Editing a nanobody against a Streptomyces MerR-like DNA binding protein

Target sequence: MTAGPSAEQRTDDPIPALIAAAFDSTRRYPEHERFVEIDKLLREEIERLQIIARRMADRTPHRSYDWYRLVNAVDRADDACGFQLGTTLQAALQVSELARRVAELRQVTAP

Starting nanobody (VHH) sequence: QVQLVESGGGLVQPGGSLRLSCVDSRSVTDYLGKNWYRQAPGKERELVAALFSRGSTRYADSVKGRFTISRDNAKNTVYLQMRDLKPEDTAVYYCNLVLRGSGGSNPWGQGTQVTVSS

Predicted starting complex, target first:
Amino acid sequence: MTAGPSAEQRTDDPIPALIAAAFDSTRRYPEHERFVEIDKLLREEIERLQIIARRMADRTPHRSYDWYRLVNAVDRADDACGFQLGTTLQAALQVSELARRVAELRQVTAP
Amino acid sequence: QVQLVESGGGLVQPGGSLRLSCVDSRSVTDYLGKNWYRQAPGKERELVAALFSRGSTRYADSVKGRFTISRDNAKNTVYLQMRDLKPEDTAVYYCNLVLRGSGGSNPWGQGTQVTVSS
Repeated sequence: MTAGPSAEQRTDDPIPALIAAAFDSTRRYPEHERFVEIDKLLREEIERLQIIARRMADRTPHRSYDWYRLVNAVDRADDACGFQLGTTLQAALQVSELARRVAELRQVTAP
Repeated sequence: QVQLVESGGGLVQPGGSLRLSCVDSRSVTDYLGKNWYRQAPGKERELVAALFSRGSTRYADSVKGRFTISRDNAKNTVYLQMRDLKPEDTAVYYCNLVLRGSGGSNPWGQGTQVTVSS
């Protein structure tokens, strides 16, 4: 039996590191298997955040400024997800775009 | 088992037209993107046209005004109407359909050859 920390840690959010890995991919070119993993994780987070964003939009006055912010972020993420992962530079550009969509969705769904 | 079958390619003179078809044997409606790519010998595969789930389209600069992507959901078919064809359009053309939740990877089919030569 080990005692846990006396104060709860607040730093275990993996998404900023994932975003950073995507942006770094154009300089520190990873193997294709790494691009596949980054792409998969980014798409999974997009889907999670889109569910949240859609629920928030349902509670937001239709065609208001805030409603458009949410719906447009969802739509832009759908568009970014609409392509098959490429190779080499295409893969790096694609994961970078997915990372930008994750960052946007996190911003519009932030409390 | 083949999900996508491209057809409609052939030999055509410059200035001619072709309509490519892509039939999906699975009847699904939740596509995020419906795309046409092409690959000329010795070159990388490049996006030619995209049709997004919300109905908007995108085209490569080299084909704008000449190519039109469209769909017939009743036939599970995506079309690429190509007009004013040029020798630089010579390539194997591939369709690619991305499903929600499927990740970003689908196998490529054999494609359909388009050859523009006088």

The site on this MerR-like protein centred on a loop, Gly82 to Thr88, and the acidic helix residues before it, Asp75, Asp78 and Asp79. Other helices contributed residues such as Glu47 and Gln90. The nanobody met this surface with all three CDRs and part of its framework. Numbering runs sequentially along each chain, without an antibody scheme.

All structures and binding rankings here are computer predictions, not measurements. Each mutant was built from, and compared with, the parent sequence, meaning the best design up to that point.

Mutant 1. N96T and S102R, both in CDR3, ranked far lower than the starting sequence. The binder's Asn96 had hydrogen-bonded to and packed against target Gln84, while its Ser102 had no stable contact. The mutant could not be placed reliably on the target, and the loss could not be assigned to either edit.

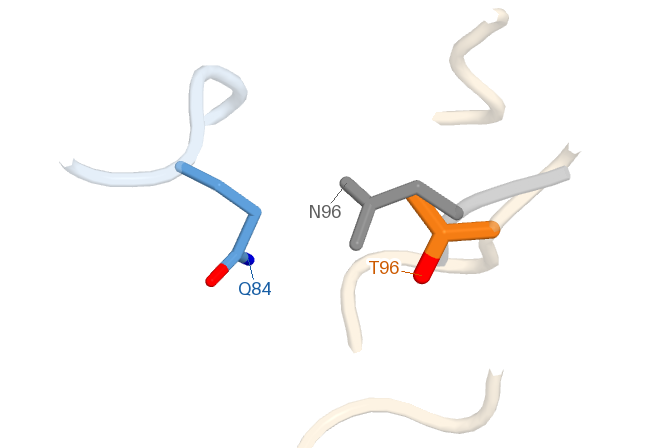
N96T beside target Gln84, with the old side chain in gray, the new one in orange and the target in blue. Only one of the repeated predictions is pictured each time, with dashes for its possible hydrogen bonds; the description keeps to bonds found in a majority of the models.

Mutant 2. R54S in CDR2 ranked far lower on its own. The binder's Arg54 had lain against target Asp75 and formed a salt bridge with Asp79. No dependable pose emerged with serine, probably because nothing replaced the positive charge facing this acidic helix.

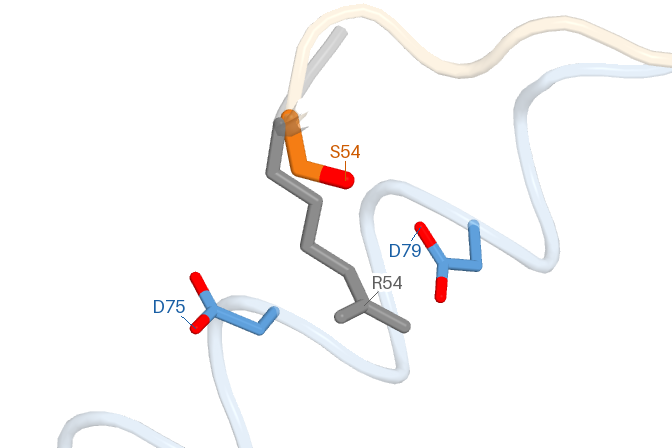
R54S overlaid on the parent's pose, with target Asp75 and Asp79.

Mutant 3. Combining A50Q in CDR2 with V98I and G101N in CDR3 gave a much lower rank. The binder's Ala50 and Val98 had both rested on target Phe83, Val98 also touching Gly82, and the binder's Gly101 backbone had hydrogen-bonded to target Glu47. The binding mode became uncertain. Larger side chains may have crowded Phe83, though no edit was tested alone.

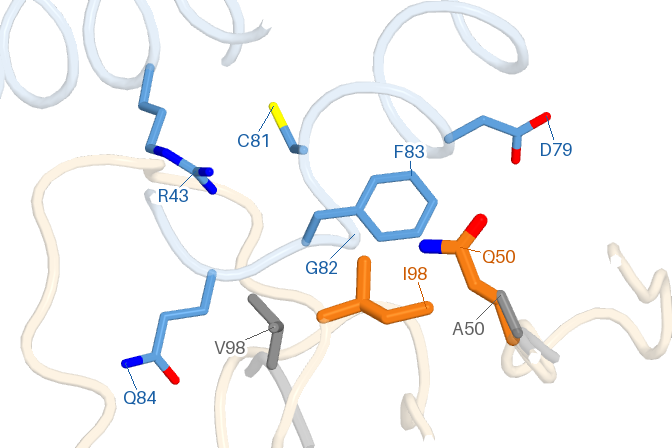
V98I and A50Q overlaid on the parent's pose, near target Gly82, Phe83 and Gln84.

Mutant 4. With R100Y in CDR3, the design again ranked far lower. The binder's Arg100 had formed a salt bridge with target Asp78, despite lying near the target's own Arg54. Tyrosine cannot supply that charge, and the mutant had no well-defined pose. The attraction apparently mattered more than the nearby repulsion.

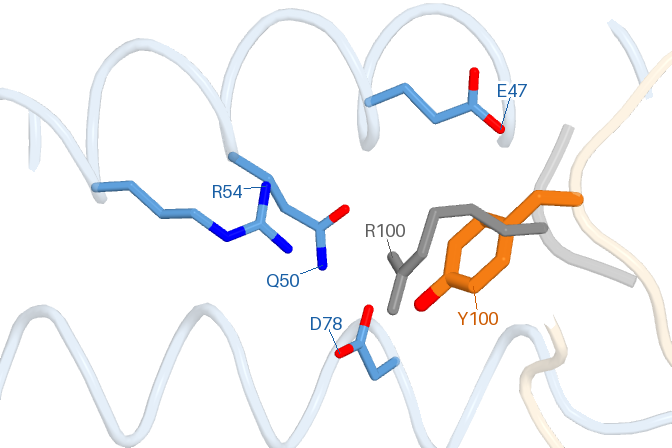
R100Y overlaid on the parent's pose, among target Glu47, Gln50, Arg54 and Asp78.

Mutant 5. G104A in CDR3 left the rank essentially unchanged. The binder's Gly104 had shared a backbone hydrogen bond with target Leu85, whereas alanine packed against target Gln84 instead. The exchange seemed roughly even, and the parent sequence was kept.

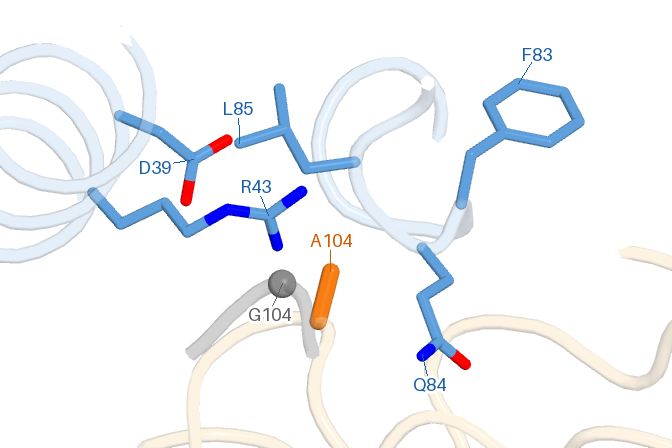
G104A beside target Asp39, Gln84 and Leu85.

Mutant 6. N35Y in CDR1 ranked far below the parent sequence. The binder's Asn35 had hydrogen-bonded to the backbone of target Gly82. With tyrosine, no trustworthy complex was predicted. A short amide suits a close approach to exposed backbone, and the ring probably could not fit or make the same bond.

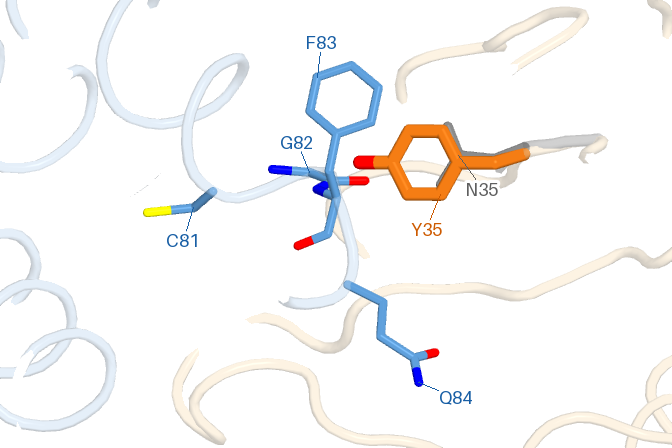
N35Y overlaid on the parent's pose, along target Cys81 to Gln84.

Mutant 7. Pairing R54Y in CDR2 with S105Q in CDR3 lowered the rank sharply. The binder's Ser105 had only grazed target Gln84, but its Arg54 had supplied the salt bridge to target Asp79. The pose was unresolved. As in mutant 2, uncompensated loss of that charge was a plausible cause, although Gln105 may have contributed.

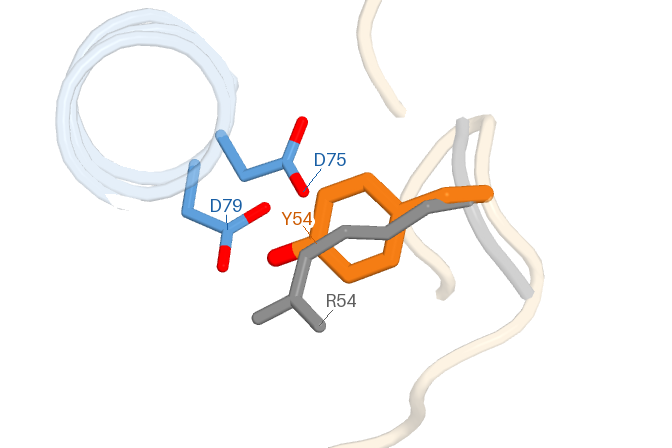
R54Y overlaid on the parent's pose, facing target Asp75 and Asp79.

Mutant 8. F52L in CDR2 and S105A in CDR3 together ranked higher. The binder's Leu52 kept phenylalanine's packing on target Asp79 and Phe83 and also reached Gly82. Its Ala105 settled against target Val36, a nonpolar partner suited to a methyl group, and its Arg54 gained a salt bridge to target Asp75. Either edit could have improved the fit, and both were carried into the new parent sequence.

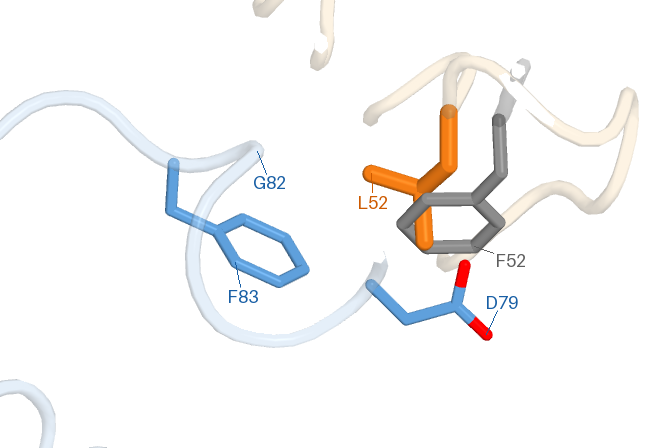
F52L against target Asp79, Gly82 and Phe83.

Mutant 9. G33S in CDR1 with N106D in CDR3 ranked much lower. The binder's Ser33 hydrogen-bonded to the backbone of target Gly82, which glycine had only brushed, but binder Asn35 and Leu52 lost their contacts with that residue. Binder Asp106 scarcely met target Gln84, where asparagine had bonded through backbone and side chain. The framework's Glu44 also lost its hydrogen bond to target Thr88. The new bond seemed a poor trade for those around it.

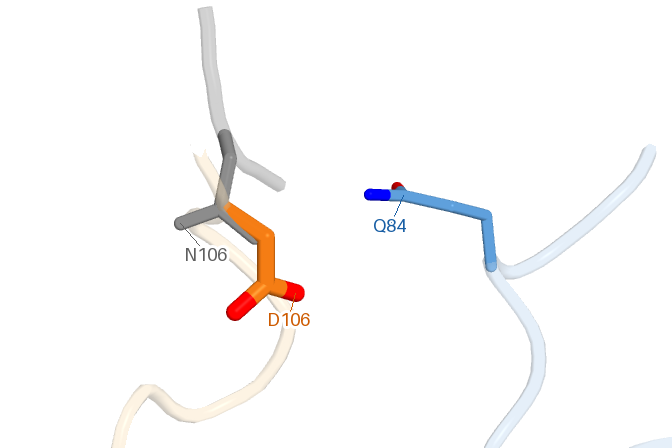
N106D near target Gln84, with the parent overlaid on the mutant's pose.

Mutant 10. A far lower rank followed S56N and R58I in CDR2 plus G104P in CDR3. The binder's Ser56 had lightly touched target Asp79, and its Arg58 had packed on target Phe83. In this parent, the binder's Gly104 backbone bonded to target Asp39, Gln84 and Leu85. Proline restricts the backbone and lacks an amide hydrogen, making it a suspect, but without a credible pose the cause stayed open.

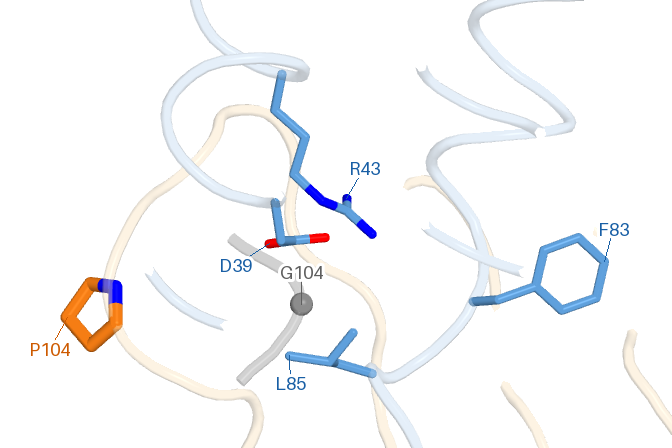
G104P overlaid on the parent's pose, near target Asp39, Arg43, Phe83 and Leu85.

Mutant 11. N96T in CDR3, this time alone, ranked higher and was kept in the parent sequence. The binder's Asn96 had by now only been packing against target Gln84, and threonine did the same, so the contacts did not explain the gain. Mutant 1 had carried this edit with a partner and on a different parent, a reminder that a combination says little about its individual parts.

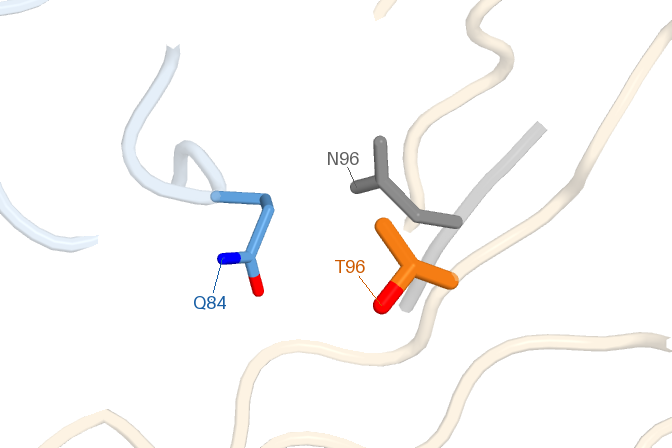
N96T next to target Gln84.

Mutant 12. L32W in CDR1, with G103D and N106D in CDR3, ranked lower. The binder's Leu32 had packed on target Asp78 and Cys81. Tryptophan kept Cys81, reached target Arg43 and Glu47, and hydrogen-bonded to Asp78. Binder position 103 remained without a stable partner, while Asp106 kept a hydrogen bond to target Gln84, and binder Thr96 and Leu97 gained bonds to it. These additions did not raise the rank, perhaps because binder Glu44 lost its packing on target Thr88 or because the added negative charge was unfavourable.

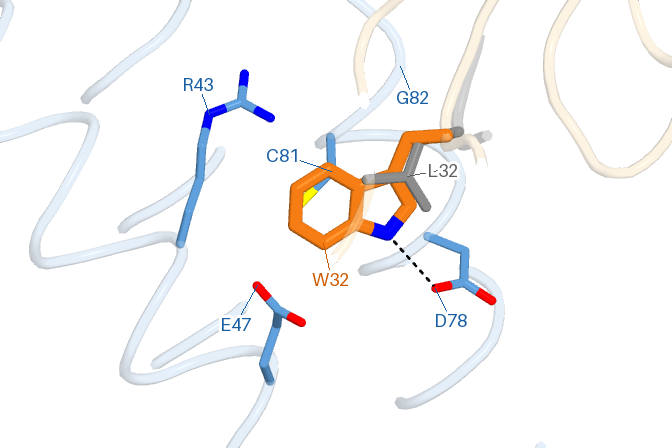
L32W among target Arg43, Glu47, Asp78 and Cys81.

Mutant 13. The rank was also lower with R58T in CDR2 and G103Q in CDR3. The binder's Thr58 packed on target Phe83 as arginine had, its Gln103 made a new contact with target Lys40, and its Thr96 gained a hydrogen bond to target Gln84. Nothing in these contacts accounted for the decline.

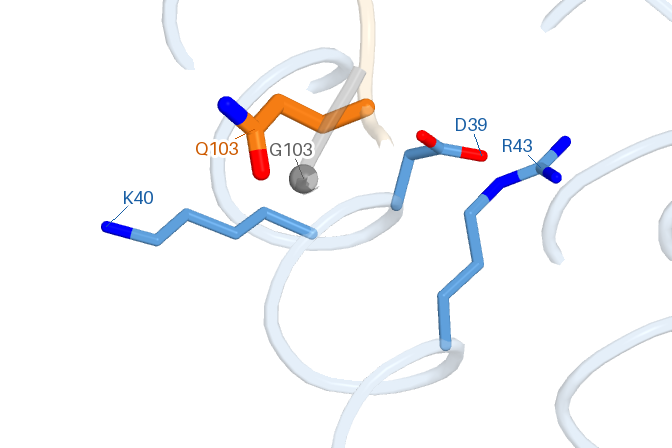
G103Q near target Asp39, Lys40 and Arg43.

Mutant 14. R54H in CDR2, together with R100L and N106F in CDR3, ranked far lower. The binder's Arg54 and Arg100 had formed salt bridges with target Asp75, Asp79 and Asp78, and its Asn106 had hydrogen-bonded to target Gln84. No reliable placement was found. Histidine is mostly neutral and the other replacements are nonpolar, so the result fitted a need for positive charge near the aspartates.

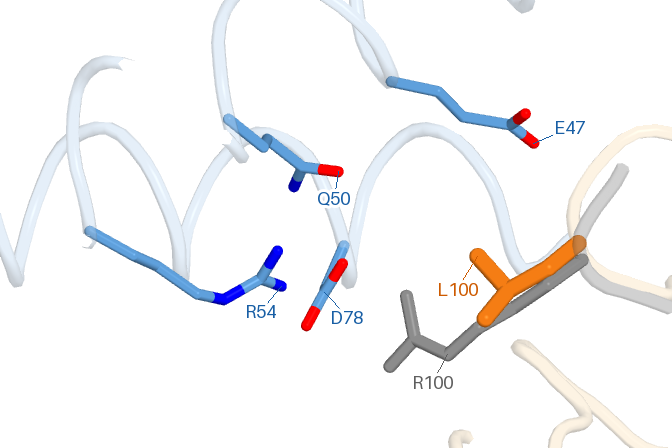
R100L overlaid on the parent's pose, with target Glu47, Gln50, Arg54 and Asp78.

Mutant 15. N35T, L52I and V98N, one in each CDR, sent the rank far lower. The binder's Ile52 preserved leucine's contacts, but its Thr35 lost asparagine's bonds to the backbone of target Gly82 and Gln84. Binder Asn98 bonded to the target's Cys81 backbone while giving up valine's packing on Gly82 and Phe83. Binder Leu47 also left Phe83, and binder Glu44 and Asn106 lost hydrogen bonds. The loop seemed to need both the amide at position 35 and its nonpolar cover, though the edits were not separated.

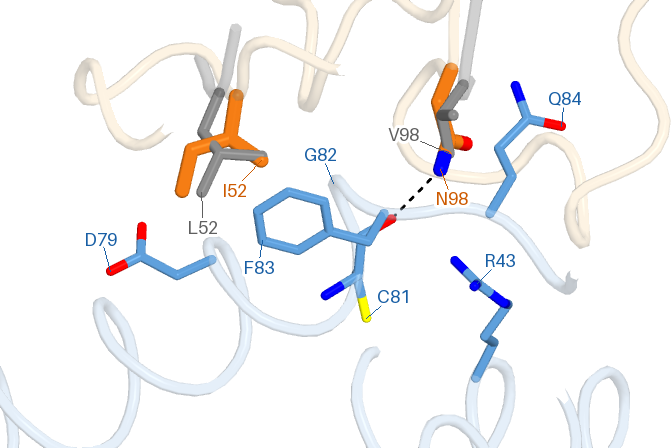
V98N and L52I around target Asp79 and Cys81 to Gln84.

Mutant 16. R54K in CDR2 and N106S in CDR3 ranked below the parent sequence. The binder's Lys54 kept the salt bridge to target Asp75 but not to Asp79, perhaps because its compact charged tip could not span both as arginine had. Binder Ser106 bonded to target Gln84 through its backbone rather than its side chain, and binder Val98 lost contact with Gln84. Even conservative edits had thinned the interface.

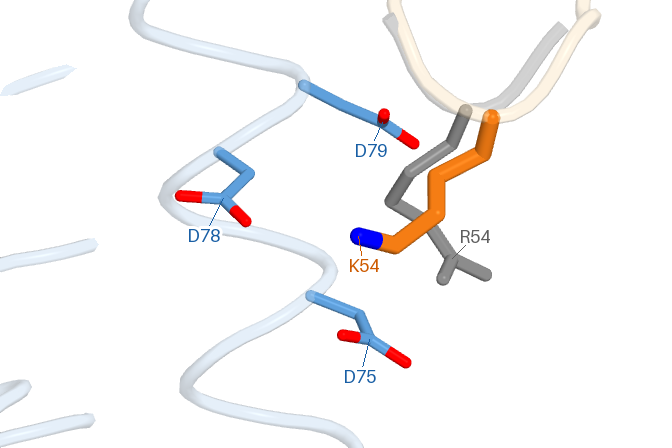
R54K facing target Asp75, Asp78 and Asp79.

Mutant 17. S53K and R54S in CDR2, with S102R in CDR3, ranked higher and became the parent sequence. The binder's Ser53 had lacked a steady partner, but lysine packed on target Asp78 and formed a salt bridge with it. Binder Ser54 gave up arginine's salt bridges and hydrogen-bonded to target Asp79 through backbone and side chain. Binder Arg102 found no stable contact, while Arg100 gained a hydrogen bond to target Gln50. R54S had ranked far lower alone in mutant 2, so the neighbouring lysine may have compensated for the missing charge, although the parent also differed.

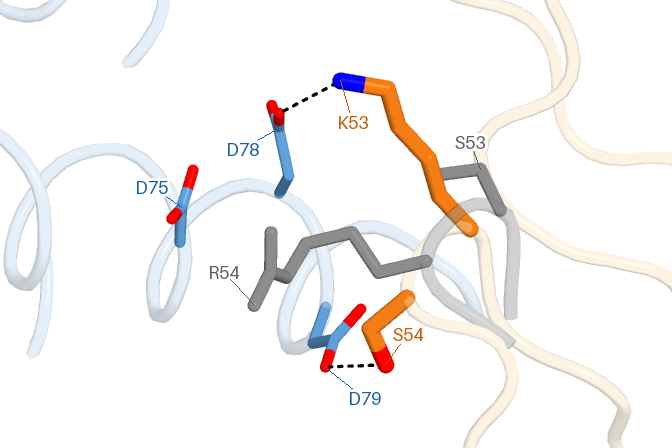
R54S and S53K beside target Asp75, Asp78 and Asp79.

Mutant 18. L32Y in CDR1, with G104E and A105D in CDR3, ranked far lower. The binder's Tyr32 retained leucine's packing and added a hydrogen bond to target Glu47. Its Glu104 and Asp105, however, had no stable contacts, losing glycine's backbone bonds to target Asp39 and Leu85 and alanine's packing on Val36 and Leu85. Binder Asn35 also left target Phe83, and binder Lys53 came near target Arg54. Acidic side chains probably suited neither the nonpolar patch nor nearby Asp39.

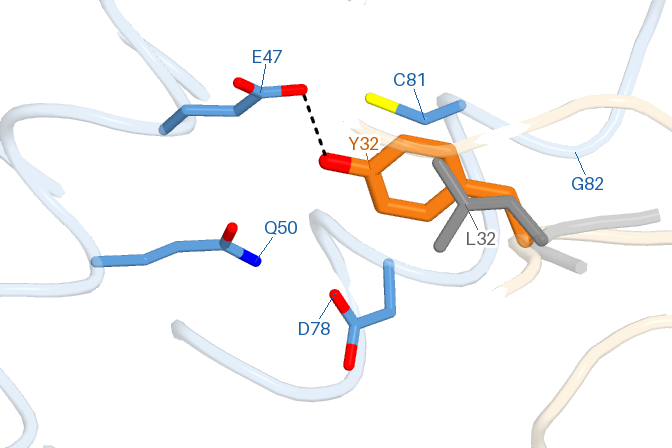
L32Y among target Glu47, Gln50, Asp78 and Cys81.

The best design overall was mutant 17, carrying F52L, S53K, R54S, N96T, S102R and S105A. It ranked far higher than the start, with a confidently predicted interface.

Final nanobody sequence: QVQLVESGGGLVQPGGSLRLSCVDSRSVTDYLGKNWYRQAPGKERELVAALLKSGSTRYADSVKGRFTISRDNAKNTVYLQMRDLKPEDTAVYYCTLVLRGRGGANPWGQGTQVTVSS

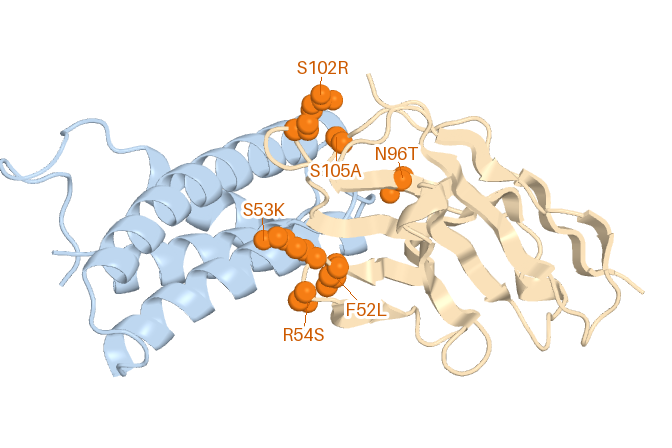
The final complex, with the target in pale blue, the binder in pale orange and side chains that differ from the start as orange spheres.

The predictions favoured a binder that enclosed the target's Gly82 to Leu85 loop. Target Phe83 was covered by binder Leu47, Ala50, Leu52, Arg58 and Val98, mostly small or medium aliphatic side chains. Binder Asn35 bonded to the loop's backbone, while Thr96, Asn106 and Trp108 met target Gln84. The framework's Tyr37 and Glu44 added hydrogen bonds to target Gln94, Thr87 and Thr88.

On either side of the loop, the preferred chemistry differed. Target Asp78 and Asp79 were best served by positive charge and hydrogen-bond donors, supplied by binder Lys53, Arg100 and Ser54. Near target Val36, Asp39 and Leu85, the predictions favoured small residues: glycine or alanine at binder position 104 and alanine at 105.

They argued against removing positive charge near the aspartates without replacing it, and against an aromatic ring at binder position 35. Mutants with acidic residues at binder positions 103 to 106, proline at 104, or polar replacements for Ala50 or Val98 also ranked lower, though always with other edits present. Added contacts alone did not ensure better predicted binding, particularly when the hold on the central loop was loosened.